# Side-chain replacements in an antibody Fv modelled against a Paenibacillus phage ABA sandwich domain protein

The site on this phage ABA sandwich domain-containing protein from Paenibacillus mixes acidic, basic and nonpolar side chains across helices and loops. Covering the nonpolar groups is favorable, but it also strips water from their charged neighbors, which then need polar partners. An antibody must balance the two effects.

Target sequence: MSERVITNAEILAEPPGRELDAYIAIKVMGFKEITIVGSHYFTDPIDTQVKPYSTDISAAWEVEEQIKELGLTVEYTGSLKQVVLGTGEYVGMFDFIHATAEQRCKAALLAVIGGSGNE

Starting Fv: VH: EVQLVQSGAEVKKPGASVKVSCKASGYTFTKYLMHWVRQAPGQGLEWIGGIYPKSGSTKYRQKFQGRVTMTADTSTSTVYMELSSLRSEDTAVYYCARDGGISRFGVFYNYFGVWGQGTLVTVSS VL: DVQVTQSPSSLSASVGDRVTITCRSSQSAVDQYGINYLSWYLHKPGKAPQLLIYEASRRASGVPDRFSGSGSGTDFTLTISSLQPEDFATYYCMQLHDLVYTFGQGTKVEIK

The predicted pose of the binder on its target:
Amino acid sequence: MSERVITNAEILAEPPGRELDAYIAIKVMGFKEITIVGSHYFTDPIDTQVKPYSTDISAAWEVEEQIKELGLTVEYTGSLKQVVLGTGEYVGMFDFIHATAEQRCKAALLAVIGGSGNE
Amino acid sequence: EVQLVQSGAEVKKPGASVKVSCKASGYTFTKYLMHWVRQAPGQGLEWIGGIYPKSGSTKYRQKFQGRVTMTADTSTSTVYMELSSLRSEDTAVYYCARDGGISRFGVFYNYFGVWGQGTLVTVSS
Amino acid sequence: DVQVTQSPSSLSASVGDRVTITCRSSQSAVDQYGINYLSWYLHKPGKAPQLLIYEASRRASGVPDRFSGSGSGTDFTLTISSLQPEDFATYYCMQLHDLVYTFGQGTKVEIK
């Protein structure tokens, strides 16, 4: 099956879980290859496991740190606002500050993929 | 068409070794795990172990550890299973099976979707 | 070691019957994402096993929709809604846990 270029709409629709976490690991965290055997994730190089970025807020914090190291904080912040507003649950800036692990991961992907595609 | 074609039947004596081959075609050989499963007469299916052809990394069921060796030849897209110190209890049909399926973001290994035709190994005095 | 037990060990049924086979594991098959690493296979003498169901409830390509799987954690069920002549076979569940693949002992479905 051919690899496809994922769209922003597909990122936004992706549920939290192992597929989103794998995509974060490759696109944001810099892993080159991920092999998944049941619940066990292996990277190249071996024995580094992929974290539950999209379901665990402390793992998602590492994604934000990587965004900072990539110099994409402006893009991430804009994307996070869009992700939070798109849920229909946004009440104010307080909800932006309390964005979920899933929302942070999606914002990170949009920042990395959308930013690179516009140049 | 994805196919796994195994070597022919073998008759061996106790204490000998047997090496069964499984030639893959119709897919990218290095992207999928390959496993060996056997069925002794009157018994159920039993997983022996598996190999990742890209790296050569293996995992074996504990009871076979030390007696089984799995290898892969990427130039011929062929996996081998060698079982040593054969006993009469090792009489079985041996199958290779490909693990996994392609998802949007990679290959996930948790089920055996493609199987070889089986190789009968008979161990008798 | 994971123990995987099927029930019943054998059964007799007629064409058109609803057949239910259960699979129970000593270790949970569900991961942190809610994915159950439990699959079902059909095996006829002289033929290779055939995948029916993966991830507890997903039907493999080309498998008729009379086959369905359900369950989570330690208890799983394969259901054949209306048994056909080609469905007389031995059925196996298989669990992946800690990189080890474990088959149940099998359930033989025989013609009554």
């Amino acid at each position: 099956m051919s690899e496809r270029v994922i769209t922003n709409a597909e990122i936004l629709a992706e549920p939290p879980g192992r597929e989103l976490d794998a995509y974060i690991a490759i696109k944001v965290m810099g892993f080159k290859e991920i092999t998944i055997v049941g619940s066990h994730y292996f990277t190249d190089p071996i024995d580094t496991q992929v974290k539950p970025y999209s379901t665990d807020i402390s793992a998602a914090w590492e994604v934000e740190e990587q965004i900072k190291e990539l110099g994409l904080t402006v893009e991430y912040t804009g994307s996070l606002k869009q992700v939070v507003l798109g849920t229909g649950e946004y009440v104010g800036m307080f909800d932006f500050i309390h964005a979920t692990a899933e929302q942070r991961c999606k914002a990170a992907l949009l920042a990395v993929i959308g930013g690179s595609g516009n140049e | 068409e994805v196919q796994l074609v195994q070597s022919g039947a073998e008759v061996k004596k106790p204490g000998a070794s047997v090496k069964v081959s499984c030639k893959a075609s119709g897919y990218t050989f290095t992207k999928y795990l390959m496993h060996w499963v056997r069925q002794a007469p009157g018994q159920g299916l039993e997983w022996i172990g598996g190999i990742y052809p890209k790296s050569g990394s293996t995992k074996y069921r504990q009871k076979f550890q030390g007696r089984v060796t799995m290898t892969a030849d990427t130039s011929t897209s062929t996996v081998y299973m060698e079982l040593s110190s054969l006993r009469s209890e090792d009489t079985a049909v041996y199958y290779c099976a490909r693990d996994g399926g392609i998802s949007r973001f990679g290959v996930f290994y948790n089920y055996f979707g493609v199987w070889g035709q089986g190789t009968l190994v008979t161990v008798s005095s | 070691d994971v123990q995987v037990t099927q029930s019943p060990s054998s059964l007799s049924a007629s064409v058109g019957d609803r057949v239910t086979i259960t699979c129970r594991s000593s270790q949970s098959a569900v991961d942190q994402y809610g994915i159950n690493y439990l699959s079902w296979y059909l095996h006829k003498p002289g033929k290779a096993p055939q995948l029916l169901i993966y991830e507890a409830s997903r039907r493999a390509s080309g498998v008729p929709d009379r086959f369905s799987g359900s369950g989570s954690g330690t208890d799983f069920t394969l259901t054949i809604s209306s048994l056909q002549p080609e469905d007389f076979a031995t059925y196996y569940c298989m669990q992946l846990h800690d990189l080890v693949y474990t088959f149940g002992q099998g359930t033989k479905v025989e013609i009554k």

All structures and effects described here come from computational prediction, and none is measured. Antibody residues are labelled VH or VL and numbered sequentially along each chain. Each mutant is built from, and compared with, the best design so far, called the template. The first template is the starting Fv, which cannot be placed reliably on the target.

(1) The predicted binding call for VL Tyr33 to Lys is a loss. The replacement exchanges an aromatic ring in CDR-L1 for a flexible, positively charged chain. Neither the template nor the mutant has a dependable binding geometry, so the loss cannot be traced to a contact. VL Tyr33 is retained.

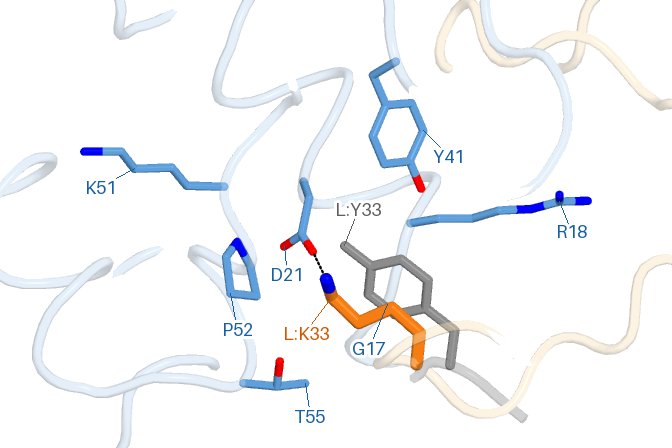
VL Tyr33 to Lys near target Gly17, Arg18 and Asp21, with the old side chain gray, the new one orange and target residues blue. These views use one predicted model apiece and draw its polar contacts as dashes; the description keeps to bonds found in a majority of the models.

(2) With VH Tyr109 to Phe, VL Asp31 to Ser and VL Ile35 to Tyr installed, the Fv is expected to be an inferior binder. CDR-H3 gives up a hydroxyl, while CDR-L1 loses a negative charge and gains an aromatic ring. The complex remains poorly defined, and the three effects cannot be separated. None is carried forward.

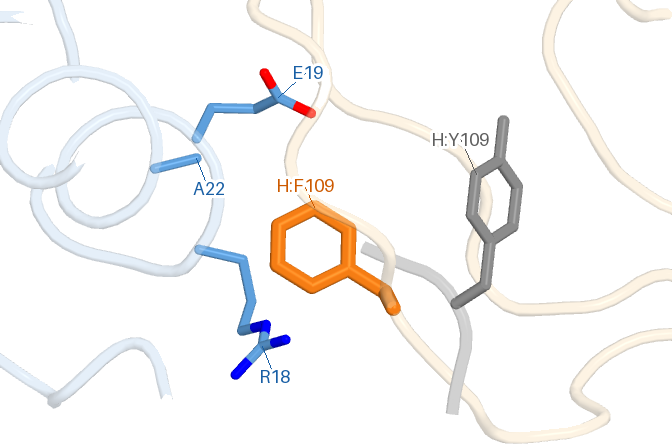
VH Tyr109 to Phe near target Arg18, Glu19 and Ala22, with the old binder superposed on the new pose.

(3) Introducing VH Phe105 to Lys lowers the predicted affinity for the target. A hydrophobic ring in CDR-H3 becomes a charged group that is costly to bury. The position may prefer a nonpolar side chain, although there is no reliable structure of either complex to confirm this. The template is unchanged.

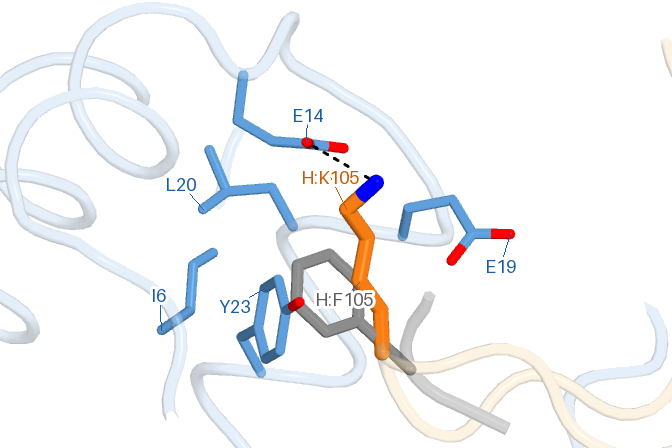
VH Phe105 to Lys near target Ile6, Glu14, Glu19 and Tyr23.

(4) Here VL Ile35 to Trp is examined, and modelled binding is diminished by it. This CDR-L1 residue stays hydrophobic but becomes much larger and flatter. The placement of the Fv is still uncertain, so the result suggests only that extra nonpolar bulk is not enough to help here. The replacement is dropped.

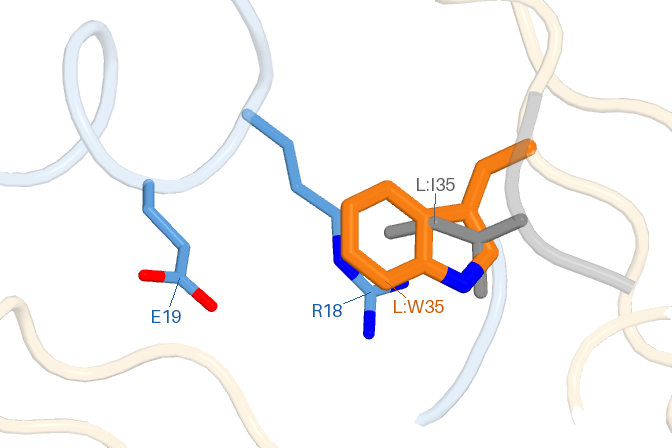
VL Ile35 to Trp beside target Arg18 and Glu19.

(5) With VH Phe105 to Asn, VL Tyr37 to His and VL Leu99 to Thr, the computed complex seems more loosely bound. Smaller, more polar side chains enter CDR-H3, CDR-L1 and CDR-L3, and no trustworthy arrangement emerges. The result agrees with mutant 3 in favoring the ring of VH Phe105, but either VL replacement could also be responsible. All three are discarded.

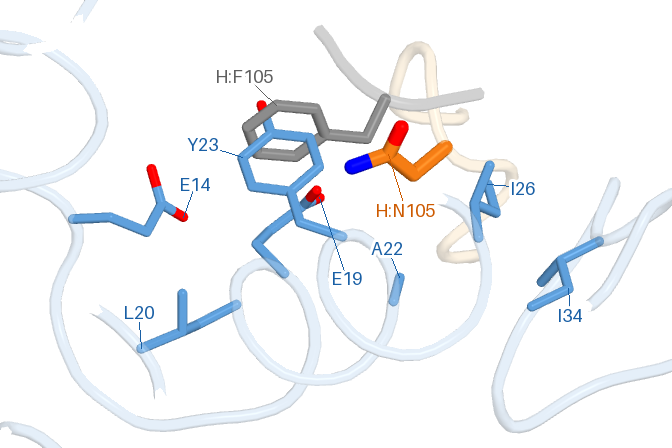
VH Phe105 to Asn near target Glu14, Glu19, Ala22 and Tyr23.

(6) For VL Ile35 to Glu, the computed binding call is a loss. A carboxylate takes the place of a branched hydrocarbon, and the contacts are again too uncertain to explain the effect. Since Trp and Glu both fare worse than Ile, a moderately sized aliphatic residue may suit this position. VL Ile35 stays.

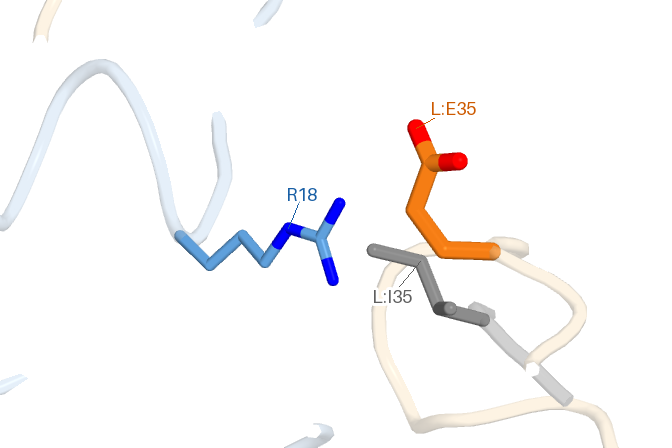
VL Ile35 to Glu beside target Arg18.

(7) With VH Lys31 to Arg installed, the Fv is predicted to be a far superior binder. It now takes up a defined position on the target, in which VH Arg31 of CDR-H1 forms a salt bridge with target Glu3. Lys and Arg carry the same charge, so the advantage probably lies in geometry: the guanidinium group reaches farther and can offer paired hydrogen bonds to a carboxylate. This mutant becomes the template.

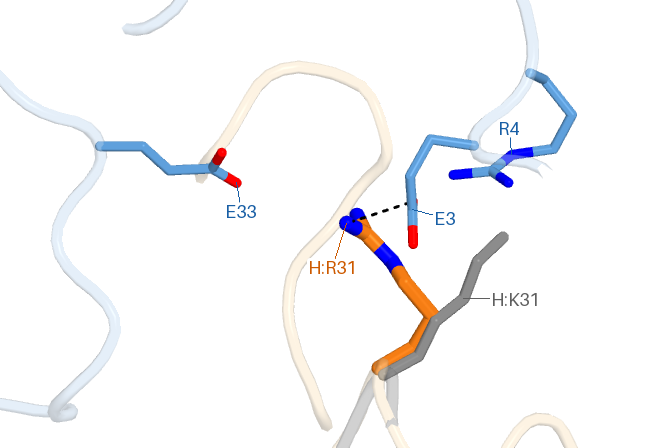
VH Lys31 to Arg near target Glu3, Arg4 and Glu33, with the old binder superposed on the new pose.

(8) Introducing VH Phe108 to Tyr sharply lowers the predicted affinity. In the template, this CDR-H3 ring rests against target Ile34, Thr35 and Val37, whereas the mutant can no longer be positioned with confidence. One reading is that, in this arrangement, the added hydroxyl is hard to accommodate against a largely nonpolar patch. The template stands.

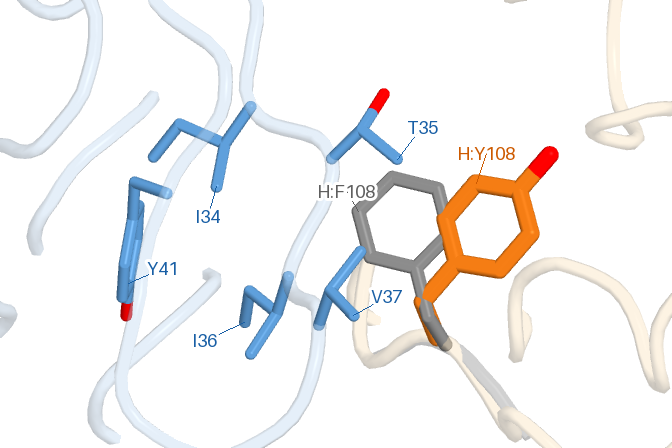
VH Phe108 to Tyr near target Ile34, Thr35, Val37 and Tyr41.

(9) Here VH Arg104 to Pro, VH Phe108 to Tyr and VL Arg58 to Asn are examined together, and modelled binding is enhanced. VH Pro104 lies against target Ile6, as the Arg did. VH Tyr108 leaves the patch formed by target Ile34, Thr35 and Val37 without finding a consistent partner, and VL residue 58 in CDR-L2 has none before or after. The Fv moves on the target, gaining a main-chain hydrogen bond between VH Phe105 and target Tyr23, along with packing of VH Tyr109 against target Arg18. In exchange, VH Leu33, VL Tyr37 and VL Leu96 release target Ile36, Ser39 and Gly38, respectively. Because VH Tyr108 alone is harmful in mutant 8, one or both of its companions appear to change what the position tolerates. Proline could do so by restricting the shape of CDR-H3, but no mutant isolates it. All three replacements enter the template.

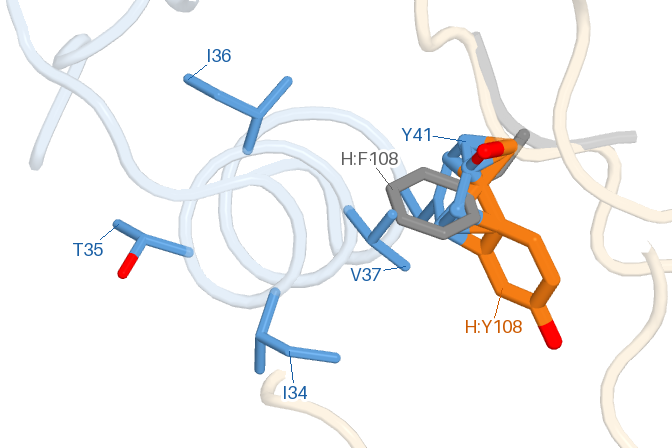
VH Phe108 to Tyr in mutant 9, with target Ile34, Thr35, Ile36, Val37 and Tyr41.

(10) With VH Phe105 to Val, VH Tyr108 to Glu and VL Tyr37 to Ser, the modelled complex seems much more loosely bound. In the template, VH Phe105 nestles among target Ile6, Glu14, Glu19 and Tyr23, while VH Tyr108 has no persistent contact and VL Tyr37 only grazes target Arg18. The mutant has no well-defined binding mode. Shrinking VH Phe105 is a plausible cause, though a new carboxylate near an acidic surface or the smaller VL side chain could contribute. None is adopted.

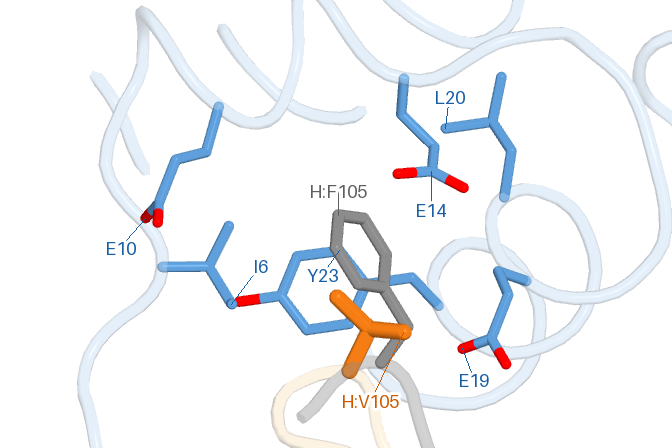
VH Phe105 to Val near target Ile6, Glu14, Glu19 and Tyr23, with the mutant superposed on the earlier design's pose.

(11) The predicted binding call for VH Ile102 to Pro is a large loss. The Ile makes only glancing contact with target Val37, yet the mutant cannot be reliably placed. So slight a contact does not explain the effect. Proline removes a backbone NH and limits main-chain angles, which may distort CDR-H3 here even though it is accepted at VH position 104. VH Ile102 is kept.

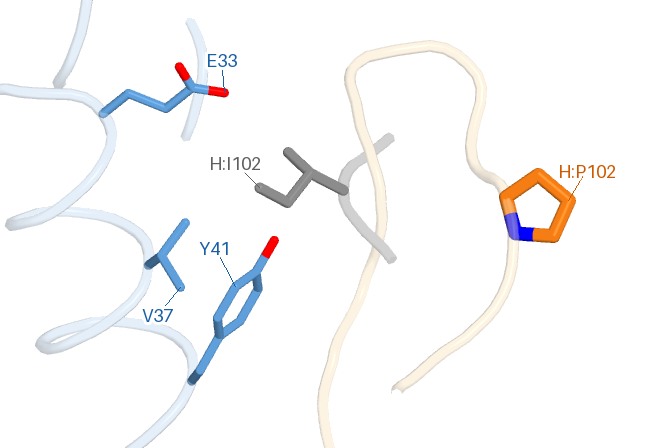
VH Ile102 to Pro near target Glu33, Val37 and Tyr41, with the mutant superposed on the earlier design's pose.

(12) With VH Tyr52 to Val installed, the Fv is expected to be an inferior binder. This CDR-H2 tyrosine leans on target Glu33 and hydrogen bonds to it, whereas Val makes no lasting contact with the target. The loss probably reflects both the shorter reach of Val and its lack of a side-chain donor for the carboxylate. The template keeps VH Tyr52.

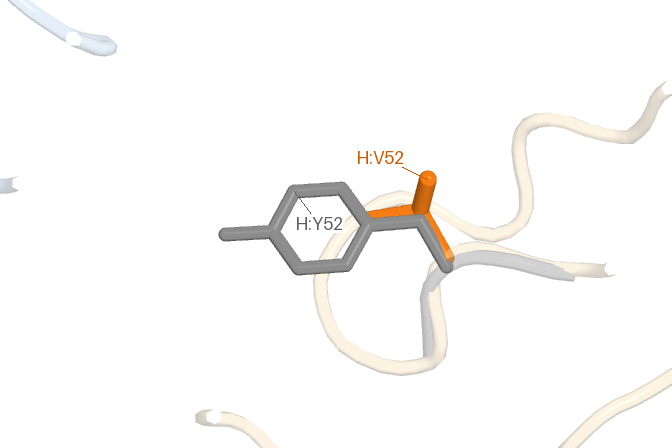
VH Tyr52 to Val, with the old binder superposed on the new pose and no target residue close enough to be drawn.

(13) Introducing VH Ser57 to Thr raises the predicted affinity. In CDR-H2, the Ser just brushes target Ile34, and the Thr has no regular target contact in the mutant, where the Fv sits differently. Direct contacts therefore do not account for the gain. The β-branched side chain may act indirectly by steadying the loop that carries VH Tyr52. This mutant becomes the template.

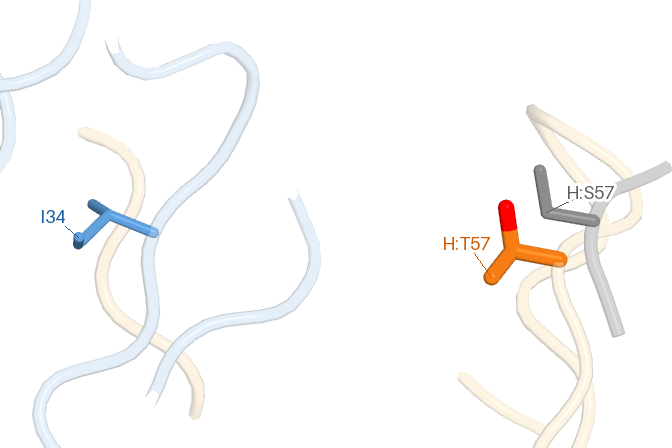
VH Ser57 to Thr beside target Ile34.

(14) Here VH Ser103 to Arg, VH Gly106 to Val and VH Tyr108 to Trp are examined, and computed binding is greatly diminished. VH Ser103 hydrogen bonds to target Glu19, whereas Arg merely lies against it despite the opposite charge. VH Gly106 skims target Ala22 and Ile26, while Val presses on target Glu19 and Ala22. VH Tyr108 rests on target Phe42 in this template; Trp instead meets target Arg18, Glu19 and Ile36 and hydrogen bonds to the backbone of target Gly38. As the Fv shifts, VH Phe105 reaches target Ile11, and VH Tyr109 gains packing with target Thr35 and a main-chain hydrogen bond with target Ile36. However, VH Phe105 loses its main-chain bond to target Tyr23, and VH Val107 leaves target Arg18 and Glu19. The combined bulk seems to push CDR-H3 out of its fit against the helical surface, at a cost the new contacts do not repay. The set is discarded.

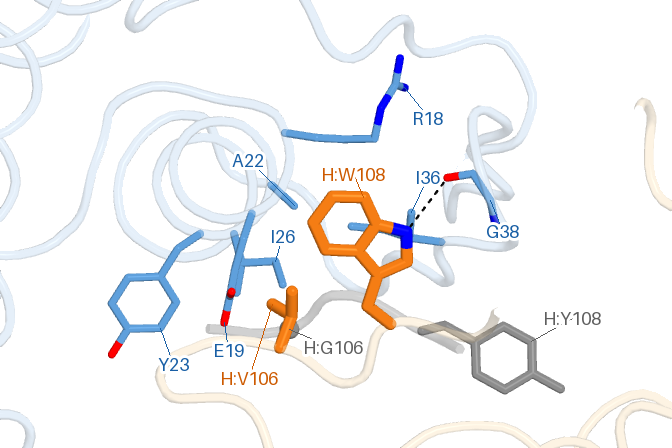
VH Tyr108 to Trp and VH Gly106 to Val near target Arg18, Glu19, Ala22, Ile36 and Gly38.

(15) With VH Phe105 to Pro, the predicted complex seems far more loosely bound. In the template, the ring sits against target Ile6, Glu14, Glu19 and Tyr23, and the backbone hydrogen bonds to that of target Tyr23. The mutant has no dependable position. Proline both removes the ring and alters the main chain, so it may disrupt both kinds of interaction. VH Phe105 is retained.

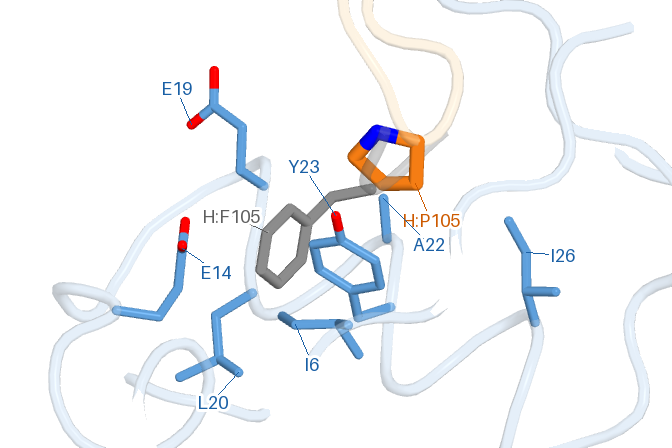
VH Phe105 to Pro near target Ile6, Glu14, Glu19 and Tyr23.

(16) For VH Tyr109 to Asn, the modelled binding call is a large loss. The Tyr lies along target Arg18 and hydrogen bonds to target Arg18 and Glu19; with Asn, the binding geometry becomes uncertain. Asn can also form hydrogen bonds, but it probably lacks the length and flat surface needed to engage this charged pair. The template is unchanged.

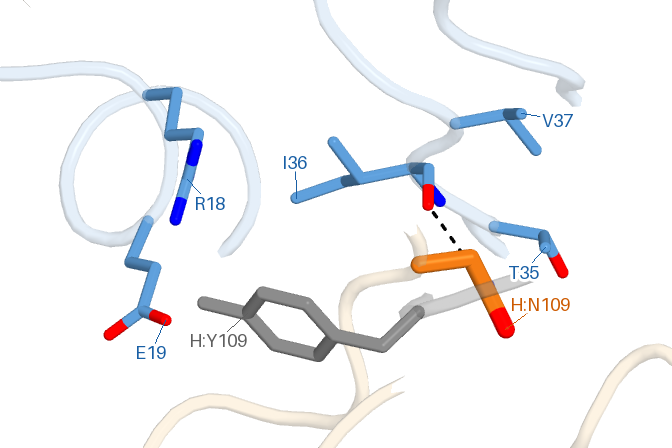
VH Tyr109 to Asn near target Arg18, Glu19 and Ile36.

(17) With VL Tyr37 to His installed, the Fv is predicted to be a roughly equivalent binder. The Tyr has only marginal contact with target Arg18, Val37 and Gly38, and the His has none that persists. The Fv shifts and VL Tyr33 loses its packing against target Asp21, apparently at little net cost. VL position 37 thus seems peripheral, and the template keeps Tyr.

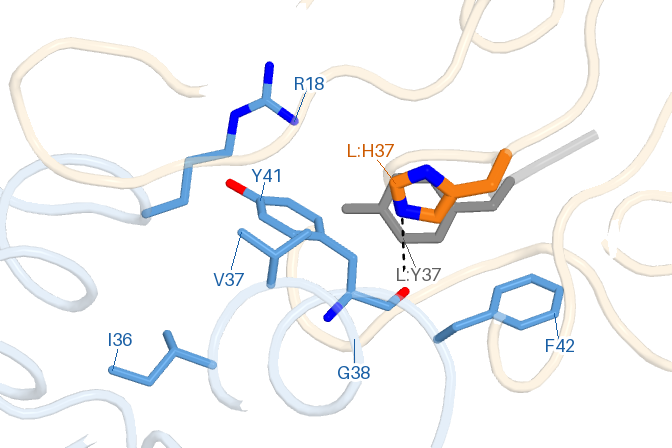
VL Tyr37 to His near target Arg18, Val37 and Gly38.

The best design overall is mutant 13, which carries VH Lys31 to Arg, VH Ser57 to Thr, VH Arg104 to Pro, VH Phe108 to Tyr and VL Arg58 to Asn. Its predicted binding is far better than that of the starting Fv, and its interface is modelled with moderate confidence.

Final Fv: VH: EVQLVQSGAEVKKPGASVKVSCKASGYTFTRYLMHWVRQAPGQGLEWIGGIYPKSGTTKYRQKFQGRVTMTADTSTSTVYMELSSLRSEDTAVYYCARDGGISPFGVYYNYFGVWGQGTLVTVSS VL: DVQVTQSPSSLSASVGDRVTITCRSSQSAVDQYGINYLSWYLHKPGKAPQLLIYEASNRASGVPDRFSGSGSGTDFTLTISSLQPEDFATYYCMQLHDLVYTFGQGTKVEIK

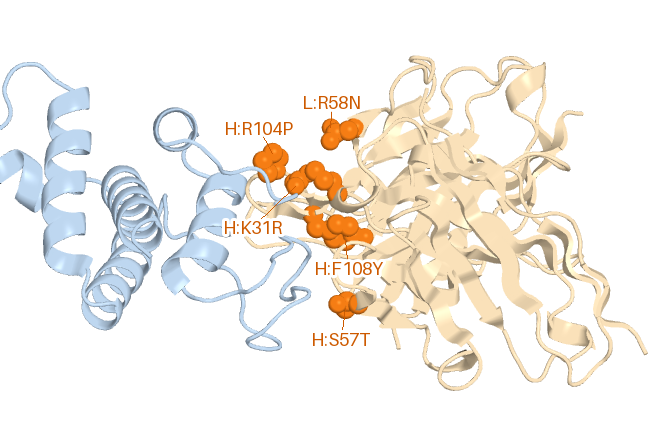
The whole final complex, with the target pale blue, the binder pale orange and side chains that differ from the start shown as orange spheres.

The predictions favor an interface centered on CDR-H3 and the target helix that bears Arg18, Glu19 and Tyr23. VH position 105 calls for a hydrophobic ring, with a backbone free to pair with target Tyr23. VH position 109 is best served by Tyr, which combines packing with hydrogen bonds to the charged pair. Between and beside them, VH Ser103 hydrogen bonds to target Glu19, VH Val107 covers target Arg18 and Glu19, and VH Tyr108 meets target Phe42, although that Tyr is favored only in the company of VH Pro104 and VL Asn58.

Around this core, the models favor complementary partners for the target's charges. VH Tyr52 hydrogen bonds to target Glu33, and VL Tyr33 to target Asp21, while the aliphatic VL Ile35 flanks target Arg18. Salt bridges join VH Lys54 to target Glu3 and Glu33, and VL Glu55 to target Arg18, though no mutant tests them. Arg is preferred at VH position 31 and Thr at VH position 57, even though neither is among the main final contacts. The predictions argue against removing the rings at VH positions 52, 105 and 109 or VL position 33, placing Pro at VH position 102 or 105, placing Trp or Glu at VL position 35, and enlarging several CDR-H3 side chains at once.